# Fitting a nanobody to a bacterial DNA-entry nuclease

How can a binder cover greasy side chains while accommodating the charges and exposed backbone beside them? That was the problem posed by this site on a DNA-entry nuclease from Bacillales, where helices and loops mixed aromatic and aliphatic residues with acidic and basic ones. No experiment backs the structures or outcomes described here; all are model predictions.

Target sequence (possibly a single domain): MSLIDGSVKYDDQGRMKYHPKYHTRHGKRFTEDELIYLCKFWEIDNIRDLSLGLGKTEMTLASRITNLKKSGKYEVYKAMELSD

Starting nanobody: QVQLQESGGGLVQAGGSLRLSCAASGNLSSLSSMGWYRQAPGKERELVAGINSNGYTKYADSVKGRFTISRDNAKNTVYLQMNSLKPEDTAVYYCAVGRYPRFGRVEDYDYWGQGTQVTVSS

Computed backbone of the complex, before any changes:
Amino acid sequence: MSLIDGSVKYDDQGRMKYHPKYHTRHGKRFTEDELIYLCKFWEIDNIRDLSLGLGKTEMTLASRITNLKKSGKYEVYKAMELSD
Amino acid sequence: QVQLQESGGGLVQAGGSLRLSCAASGNLSSLSSMGWYRQAPGKERELVAGINSNGYTKYADSVKGRFTISRDNAKNTVYLQMNSLKPEDTAVYYCAVGRYPRFGRVEDYDYWGQGTQVTVSS
């Protein structure tokens, strides 16, 4: 039995549901560096890898990107560099 | 700037085990990934295992179930426990660190160690 496959649940859209092992930053505010990473790679990396890299659910990432695009901040973060 | 120091390589008989360690000095980003790559003679450098600061791991198919990567964030140290070693695992093993929690491509990593030789005899 694969522990990852057996314990992971998916919603109707095929998105990975919250799992405490994988979404270790669930419920925590996005840091600026996390937003930079998310925005730089949103159109490059698949959402599953972004979710696992940030420790936040795929639903959370999709919602955040939508709001960043509506507020005009998506392109701002995409152009920024990580802090030292 | 980050400097990497690998240790733990050596000669081992097939079926044996080794544990590699890599200590990073300097400032690592909160999103950093650390990983192990290997390069056998005449081959390109390939991902063996990666781990991000959140503990998410990725393994090459050829090592799944045999190798385990772990990370001590307080020591900025990554480990690779290699069990059930095969002659095909013979390679120079490189520690690498990247600024993003991405794996799989050499260009995802900004800093590299000098490498440690692992030789698995039949």

Numbering runs sequentially along each chain and follows no antibody scheme. All replacements were in the nanobody, and each trial was compared with the parent sequence, the best design up to that point.

At the start, the binder's CDR1 laid L31 against target D33 and E34. In CDR2, N52 and N54 hydrogen-bonded to the target's backbone, Y56 rested on target L52, and K58 paired with target D49. CDR3 residues R99 to R102 gathered around target Y37, F41 and L82.

## Trial 1: L31D, Y56L, Y100T

With L31D, Y56L and Y100T, predicted affinity fell sharply. No reliable complex emerged, so the new contacts were unknown. Aspartate may have been repelled by target D33 and E34, and threonine was probably too short to cover target Y37, F41 and L82 as tyrosine had. Their effects could not be separated from that of Y56L.

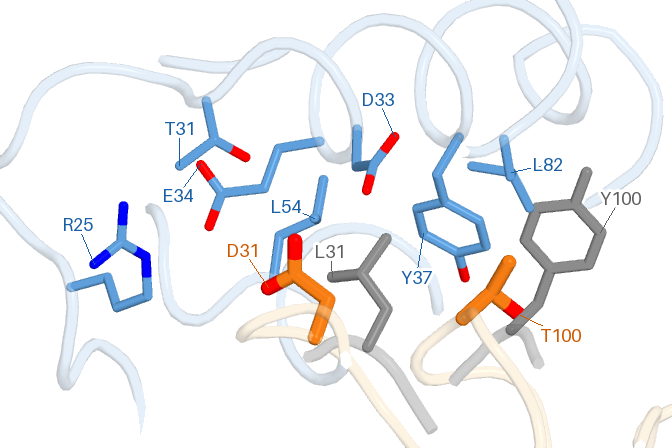
L31D and Y100T near target D33, E34, Y37 and L82, with old side chains gray, new ones orange and target residues blue. Each close-up shows one of several predicted models, with close polar atoms joined by dashes; the discussion ignores those that don't recur across predictions.

## Trial 2: T57Y

T57Y brought a large predicted loss. The CDR2 threonine had made no lasting contact with the target, yet tyrosine left the binding mode uncertain. The contacts offered no explanation.

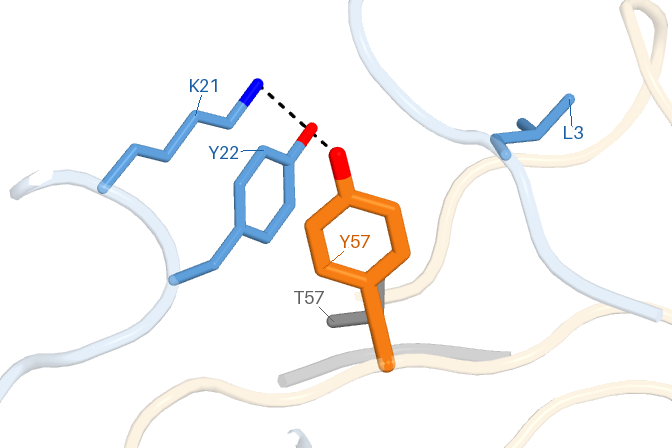
T57Y with target L3, K21 and Y22.

## Trial 3: S30T, N52Y, N54T, Y100F

Together, S30T, N52Y, N54T and Y100F were predicted to be deleterious. Binder Y52 traded a backbone hydrogen bond for packing against target L52 and G53, while T54 bonded to the backbone of target L52 instead of G53. The binder's F100 kept tyrosine's partners, its R99 lost target L82, and T30 stayed out of contact. No single cause stood out.

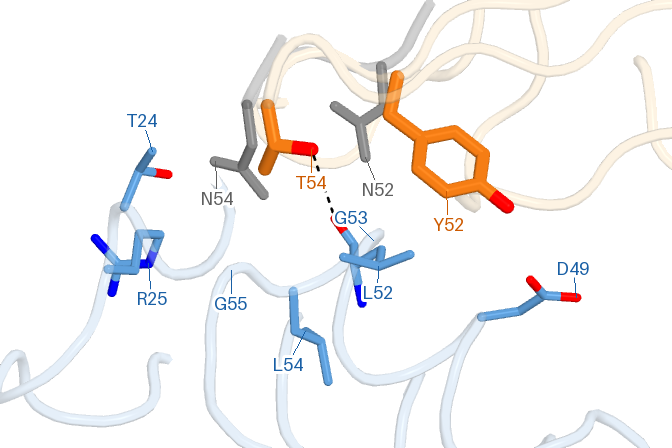
N54T and N52Y near target L52, G53 and L54.

## Trial 4: R102A

R102A sent computed binding far down. This CDR3 arginine had lain against target Y37 and F41 and formed a salt bridge with target D45. With alanine, the nanobody could not be placed reliably. Arginine probably did double duty, covering the rings while its charged tip reached the acid.

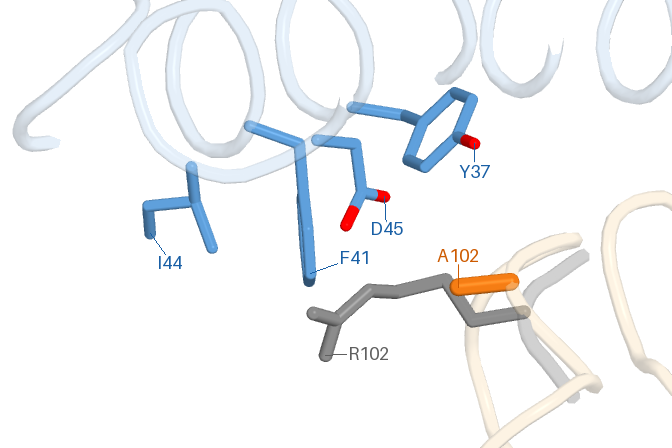
R102A with target Y37, F41, I44 and D45.

## Trial 5: L31S, Y100W, R102V

L31S, Y100W and R102V produced a steep predicted loss and no trustworthy complex. Valine, like alanine, lacked the reach and charge to pair with target D45. That might have sufficed, so the trial said little about serine or tryptophan.

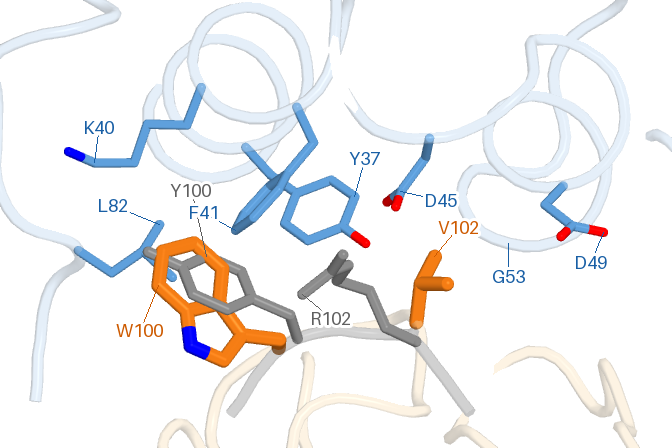
Y100W and R102V near target Y37, F41, D45 and L82.

## Trial 6: N54L

N54L was predicted to be neutral. The CDR2 asparagine's hydrogen bond to the backbone of target G53 gave way to leucine packing against target R25 and L54. Nonpolar contact apparently compensated for the polar one, but the parent sequence was retained.

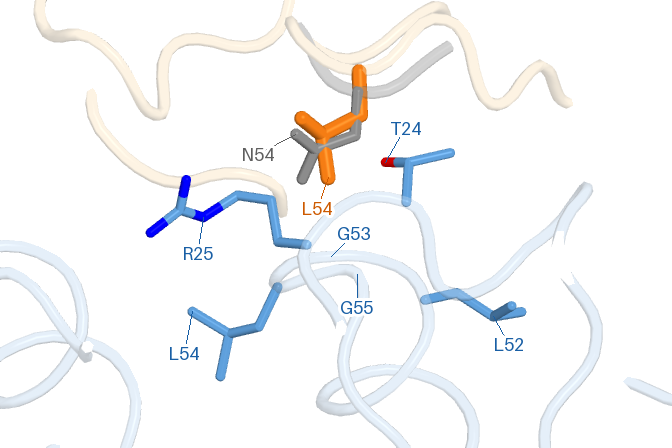
N54L with target R25, G53 and L54.

## Trial 7: N54S, R99E, Y100R

Predicted affinity dropped heavily with N54S, R99E and Y100R, and no dependable structure resulted. Binder R99 and Y100 had both touched target L82. Reversing one charge and adding another beside this hydrophobic patch may have been costly, although serine's share was unknown.

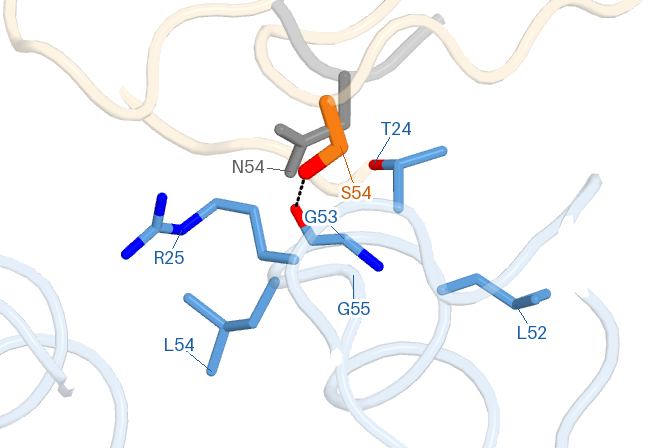
N54S with target L52, G53 and L54.

## Trial 8: Y100M

Computed binding went down with Y100M. Methionine still reached target Y37, F41 and L82, but binder R99 lost its contact with that leucine, while binder N52 gained a bond to the backbone of target G53. A flexible chain probably filled this aromatic patch less well than tyrosine's flat ring. Keeping the same neighbours did not guarantee the same fit.

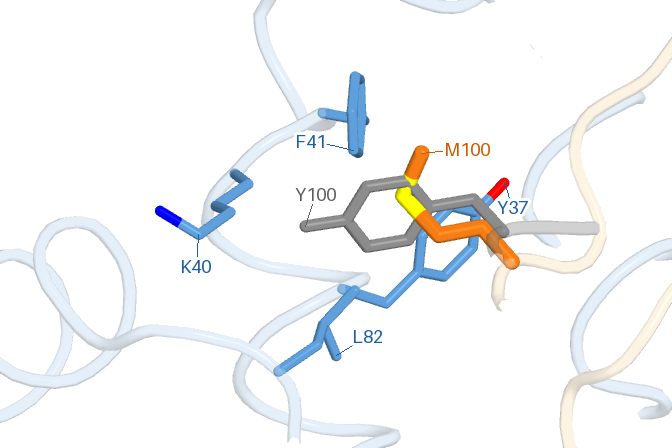
Y100M with target Y37, K40, F41 and L82.

## Trial 9: N54L, T57Y, D110T

N54L, T57Y and D110T gave a predicted gain and were all carried forward. The new leucine again met target R25 and L54. Binder Y57 and Y56 now reached target M1, and binder N52 bonded to the backbone of target G53. Position 110, in CDR3, remained out of contact.

On their own, N54L had been predicted to be neutral and T57Y strongly deleterious, so context evidently mattered. D110T was never tried alone and could not be given the credit.

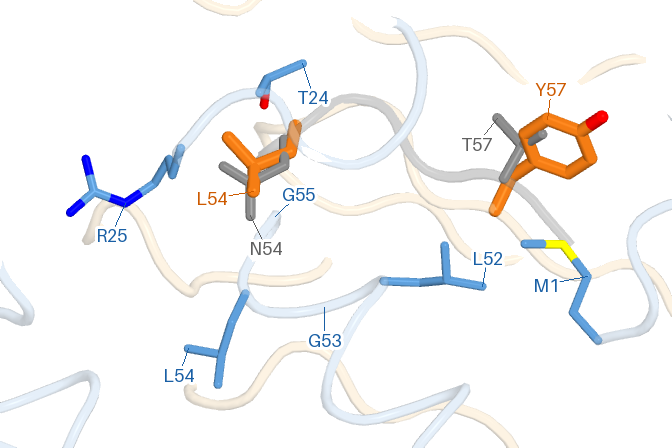
N54L and T57Y near target M1, R25 and L54.

## Trial 10: L54I, Y57H, R102I

L54I, Y57H and R102I were predicted to be strongly deleterious, leaving the docking unresolved. The two CDR2 replacements altered residues that had touched target R25, L54 and M1. Isoleucine at binder position 102 could not form the salt bridge to target D45, a plausible cause given trial 4.

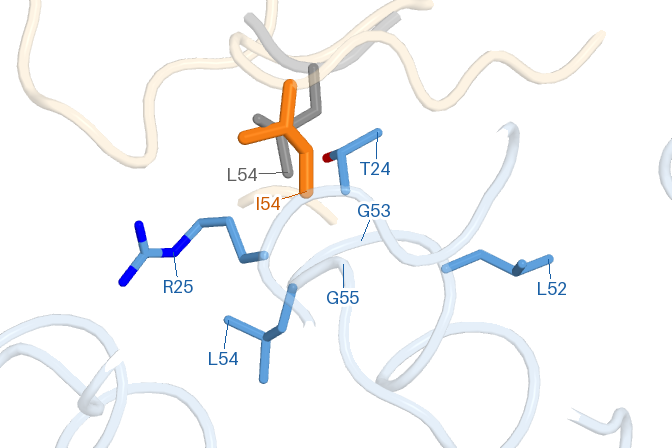
L54I with target T24, R25 and L54.

## Trial 11: N52T

With N52T, predicted affinity rose, and threonine entered the parent sequence. Asparagine had bonded to the backbone of target G53, whereas threonine made no persistent contact. That did not explain the gain, but it suggested that this hydrogen bond was dispensable.

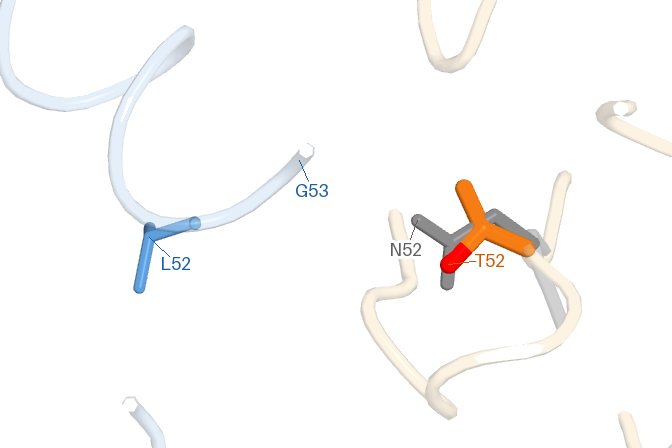
N52T with target L52 and G53.

## Trial 12: L54G, Y56I, Y57T, D108E

L54G, Y56I, Y57T and D108E led to a large predicted loss. Glycine gave up the contacts with target R25 and L54. Binder Y56 had hydrogen-bonded to target D49 and rested against L52 and G53; isoleucine met target Y22 instead. Binder T57 only grazed target M1 and L3, and position 108 stayed clear. Shrinking several CDR2 side chains at once probably left too little surface engaged.

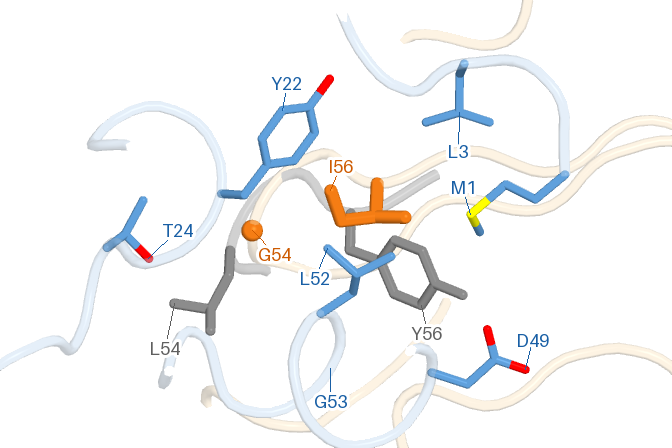
Y56I and L54G near target Y22, D49, L52 and G53.

## Trial 13: V106A

V106A left computed binding essentially unchanged and was not kept. Neither side chain engaged the target from this CDR3 position, consistent with a peripheral role.

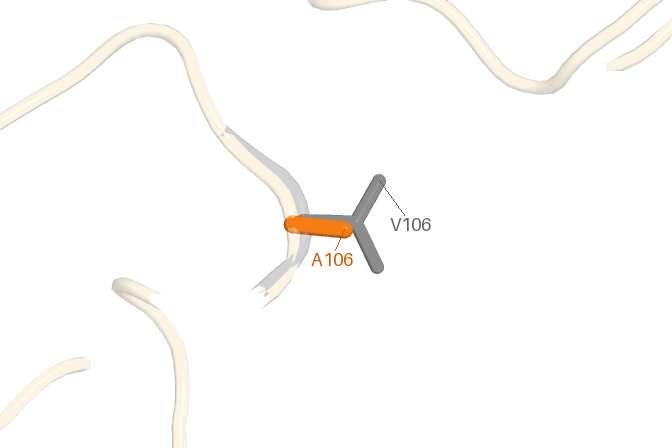
V106A, with no target residue near enough to be drawn.

## Trial 14: L31G

L31G cut predicted affinity sharply, and no credible complex was obtained. Leucine had lain against target D33 and E34, a reminder that acidic residues also offer carbon surface for packing. Glycine removed that cover and may also have loosened CDR1.

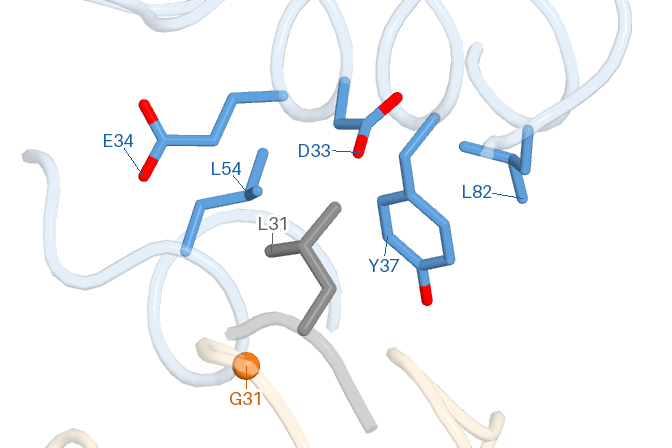
L31G with target D33, E34 and Y37.

## Trial 15: S30F, G55H, Y56I, F103I

S30F, G55H, Y56I and F103I were predicted to be beneficial, and all joined the parent sequence. Binder F30 reached target R25, where serine had made no contact; aromatic rings often pair well with arginine. Binder I56 kept target L52 but gave up D49 and G53, and the binder's L54 lost its packing against the target's L54. Neither H55 nor I103 engaged the target.

Meanwhile, binder Y57 formed hydrogen bonds with target S2, including a backbone-to-backbone link. These new contacts may have outweighed the losses, though no replacement was isolated.

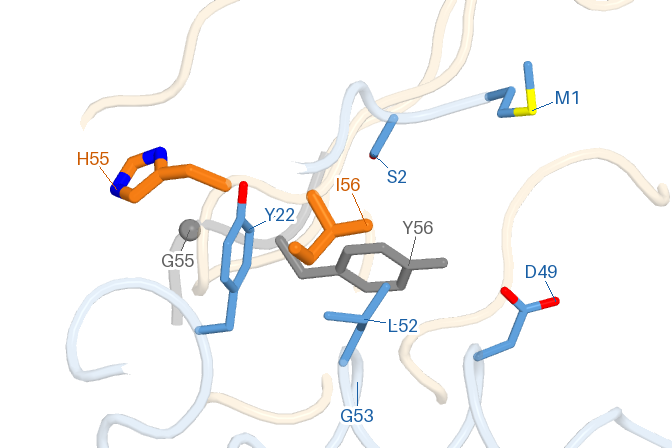
Y56I and G55H near target M1, S2, D49 and L52.

## Trial 16: K58Q, Y59F, Y100L, P101A

Computed binding went down steeply with K58Q, Y59F, Y100L and P101A. The nanobody shifted on the target. Binder L100 left target F41 and L82 for G53 and L54, and both it and A101 hydrogen-bonded through their backbones to target Y37. Binder R99 moved from target L82 to F41 and D45, while R102 lost target Y37.

In CDR2, Q58 kept lysine's contact with target M1, and position 59 made none. Removing both a ring and a rigid proline may have unsettled CDR3.

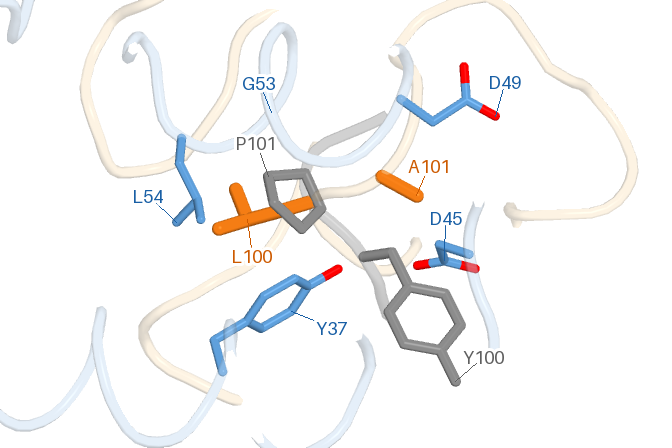
Y100L and P101A near target Y37, D45, G53 and L54, with the old binder laid onto the new pose.

## Trial 17: L54Y, I56W, R99N, P101F

For L54Y, I56W, R99N and P101F, the predicted loss was large. Yet contacts appeared: binder Y54 hydrogen-bonded to target R25 and E34, W56 spread over target D49, L52 and G53, and F101 added a backbone bond to target Y37. Binder K58 paired with target D49, and Y100 reached target K40.

However, binder N99 lacked arginine's salt bridge to target D84 and its bond to the backbone of L82. Binder F30 also lost target R25, and R102 lost target Y37. The added bulk may have displaced more valuable interactions than it created.

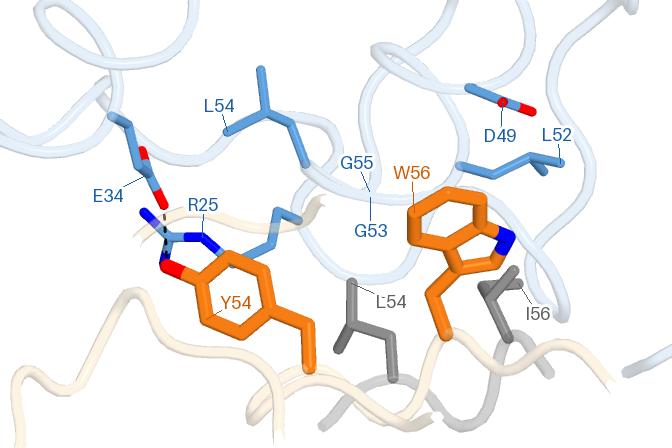
L54Y and I56W near target R25, E34, D49 and L52.

## Trial 18: L54Y, Y57I, P101I

L54Y, Y57I and P101I lowered predicted affinity greatly, with no convincing placement of the nanobody. Binder L54 had only brushed the target, whereas Y57 had engaged target S2 and P101 had sat against target Y37 and G53. Disturbing either could have mattered, but the replacements could not be disentangled.

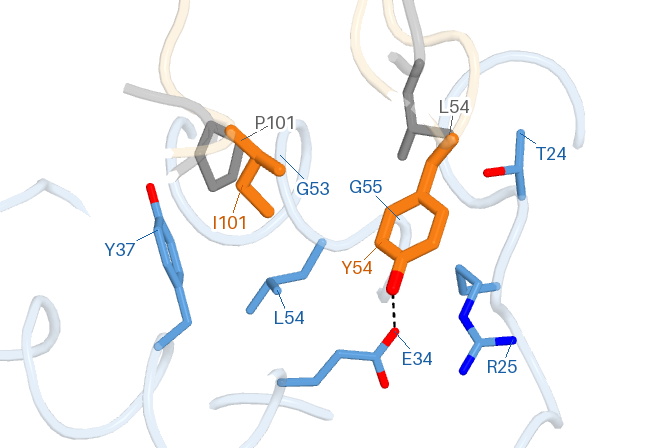
L54Y and P101I near target R25, E34, Y37 and G53.

## What the target wants from a binder

The best design came from trial 15, with a confidently modelled interface and predicted binding far above the start. It carried S30F, N52T, N54L, G55H, Y56I, T57Y, F103I and D110T.

Final nanobody: QVQLQESGGGLVQAGGSLRLSCAASGNLSFLSSMGWYRQAPGKERELVAGITSLHIYKYADSVKGRFTISRDNAKNTVYLQMNSLKPEDTAVYYCAVGRYPRIGRVEDYTYWGQGTQVTVSS

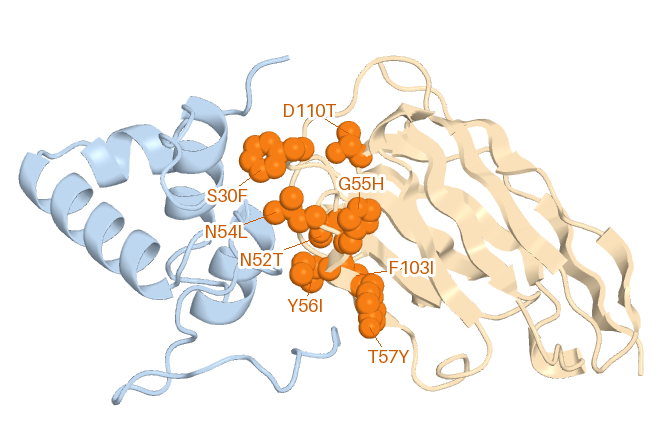
The final complex, with the target pale blue, the binder pale orange and side chains that differ from the start as orange spheres.

The predictions favored preserving the CDR3 core: tyrosine at binder position 100 over target Y37, F41 and L82, and arginine at 102, long enough to cross the rings and charged to meet target D45. In CDR1, they favored leucine at 31 against target D33, E34 and Y37. Single replacements supported each of these choices. Binder R99, paired with target D84, and P101, against target Y37 and G53, also appeared worth keeping, although they were only changed in combinations.

Around that core, the predictions favored threonine over asparagine at binder position 52. With less certainty, they supported an aromatic ring at 30 beside target R25, a hydrophobic side chain at 56 against target L52, and, in a suitable context, tyrosine at 57 beside target S2, with binder K58 touching target M1. They argued against stripping the side chain from binder position 31, losing the ring at 100 or the arginine at 102, and adding bulky contacts at the expense of established ones.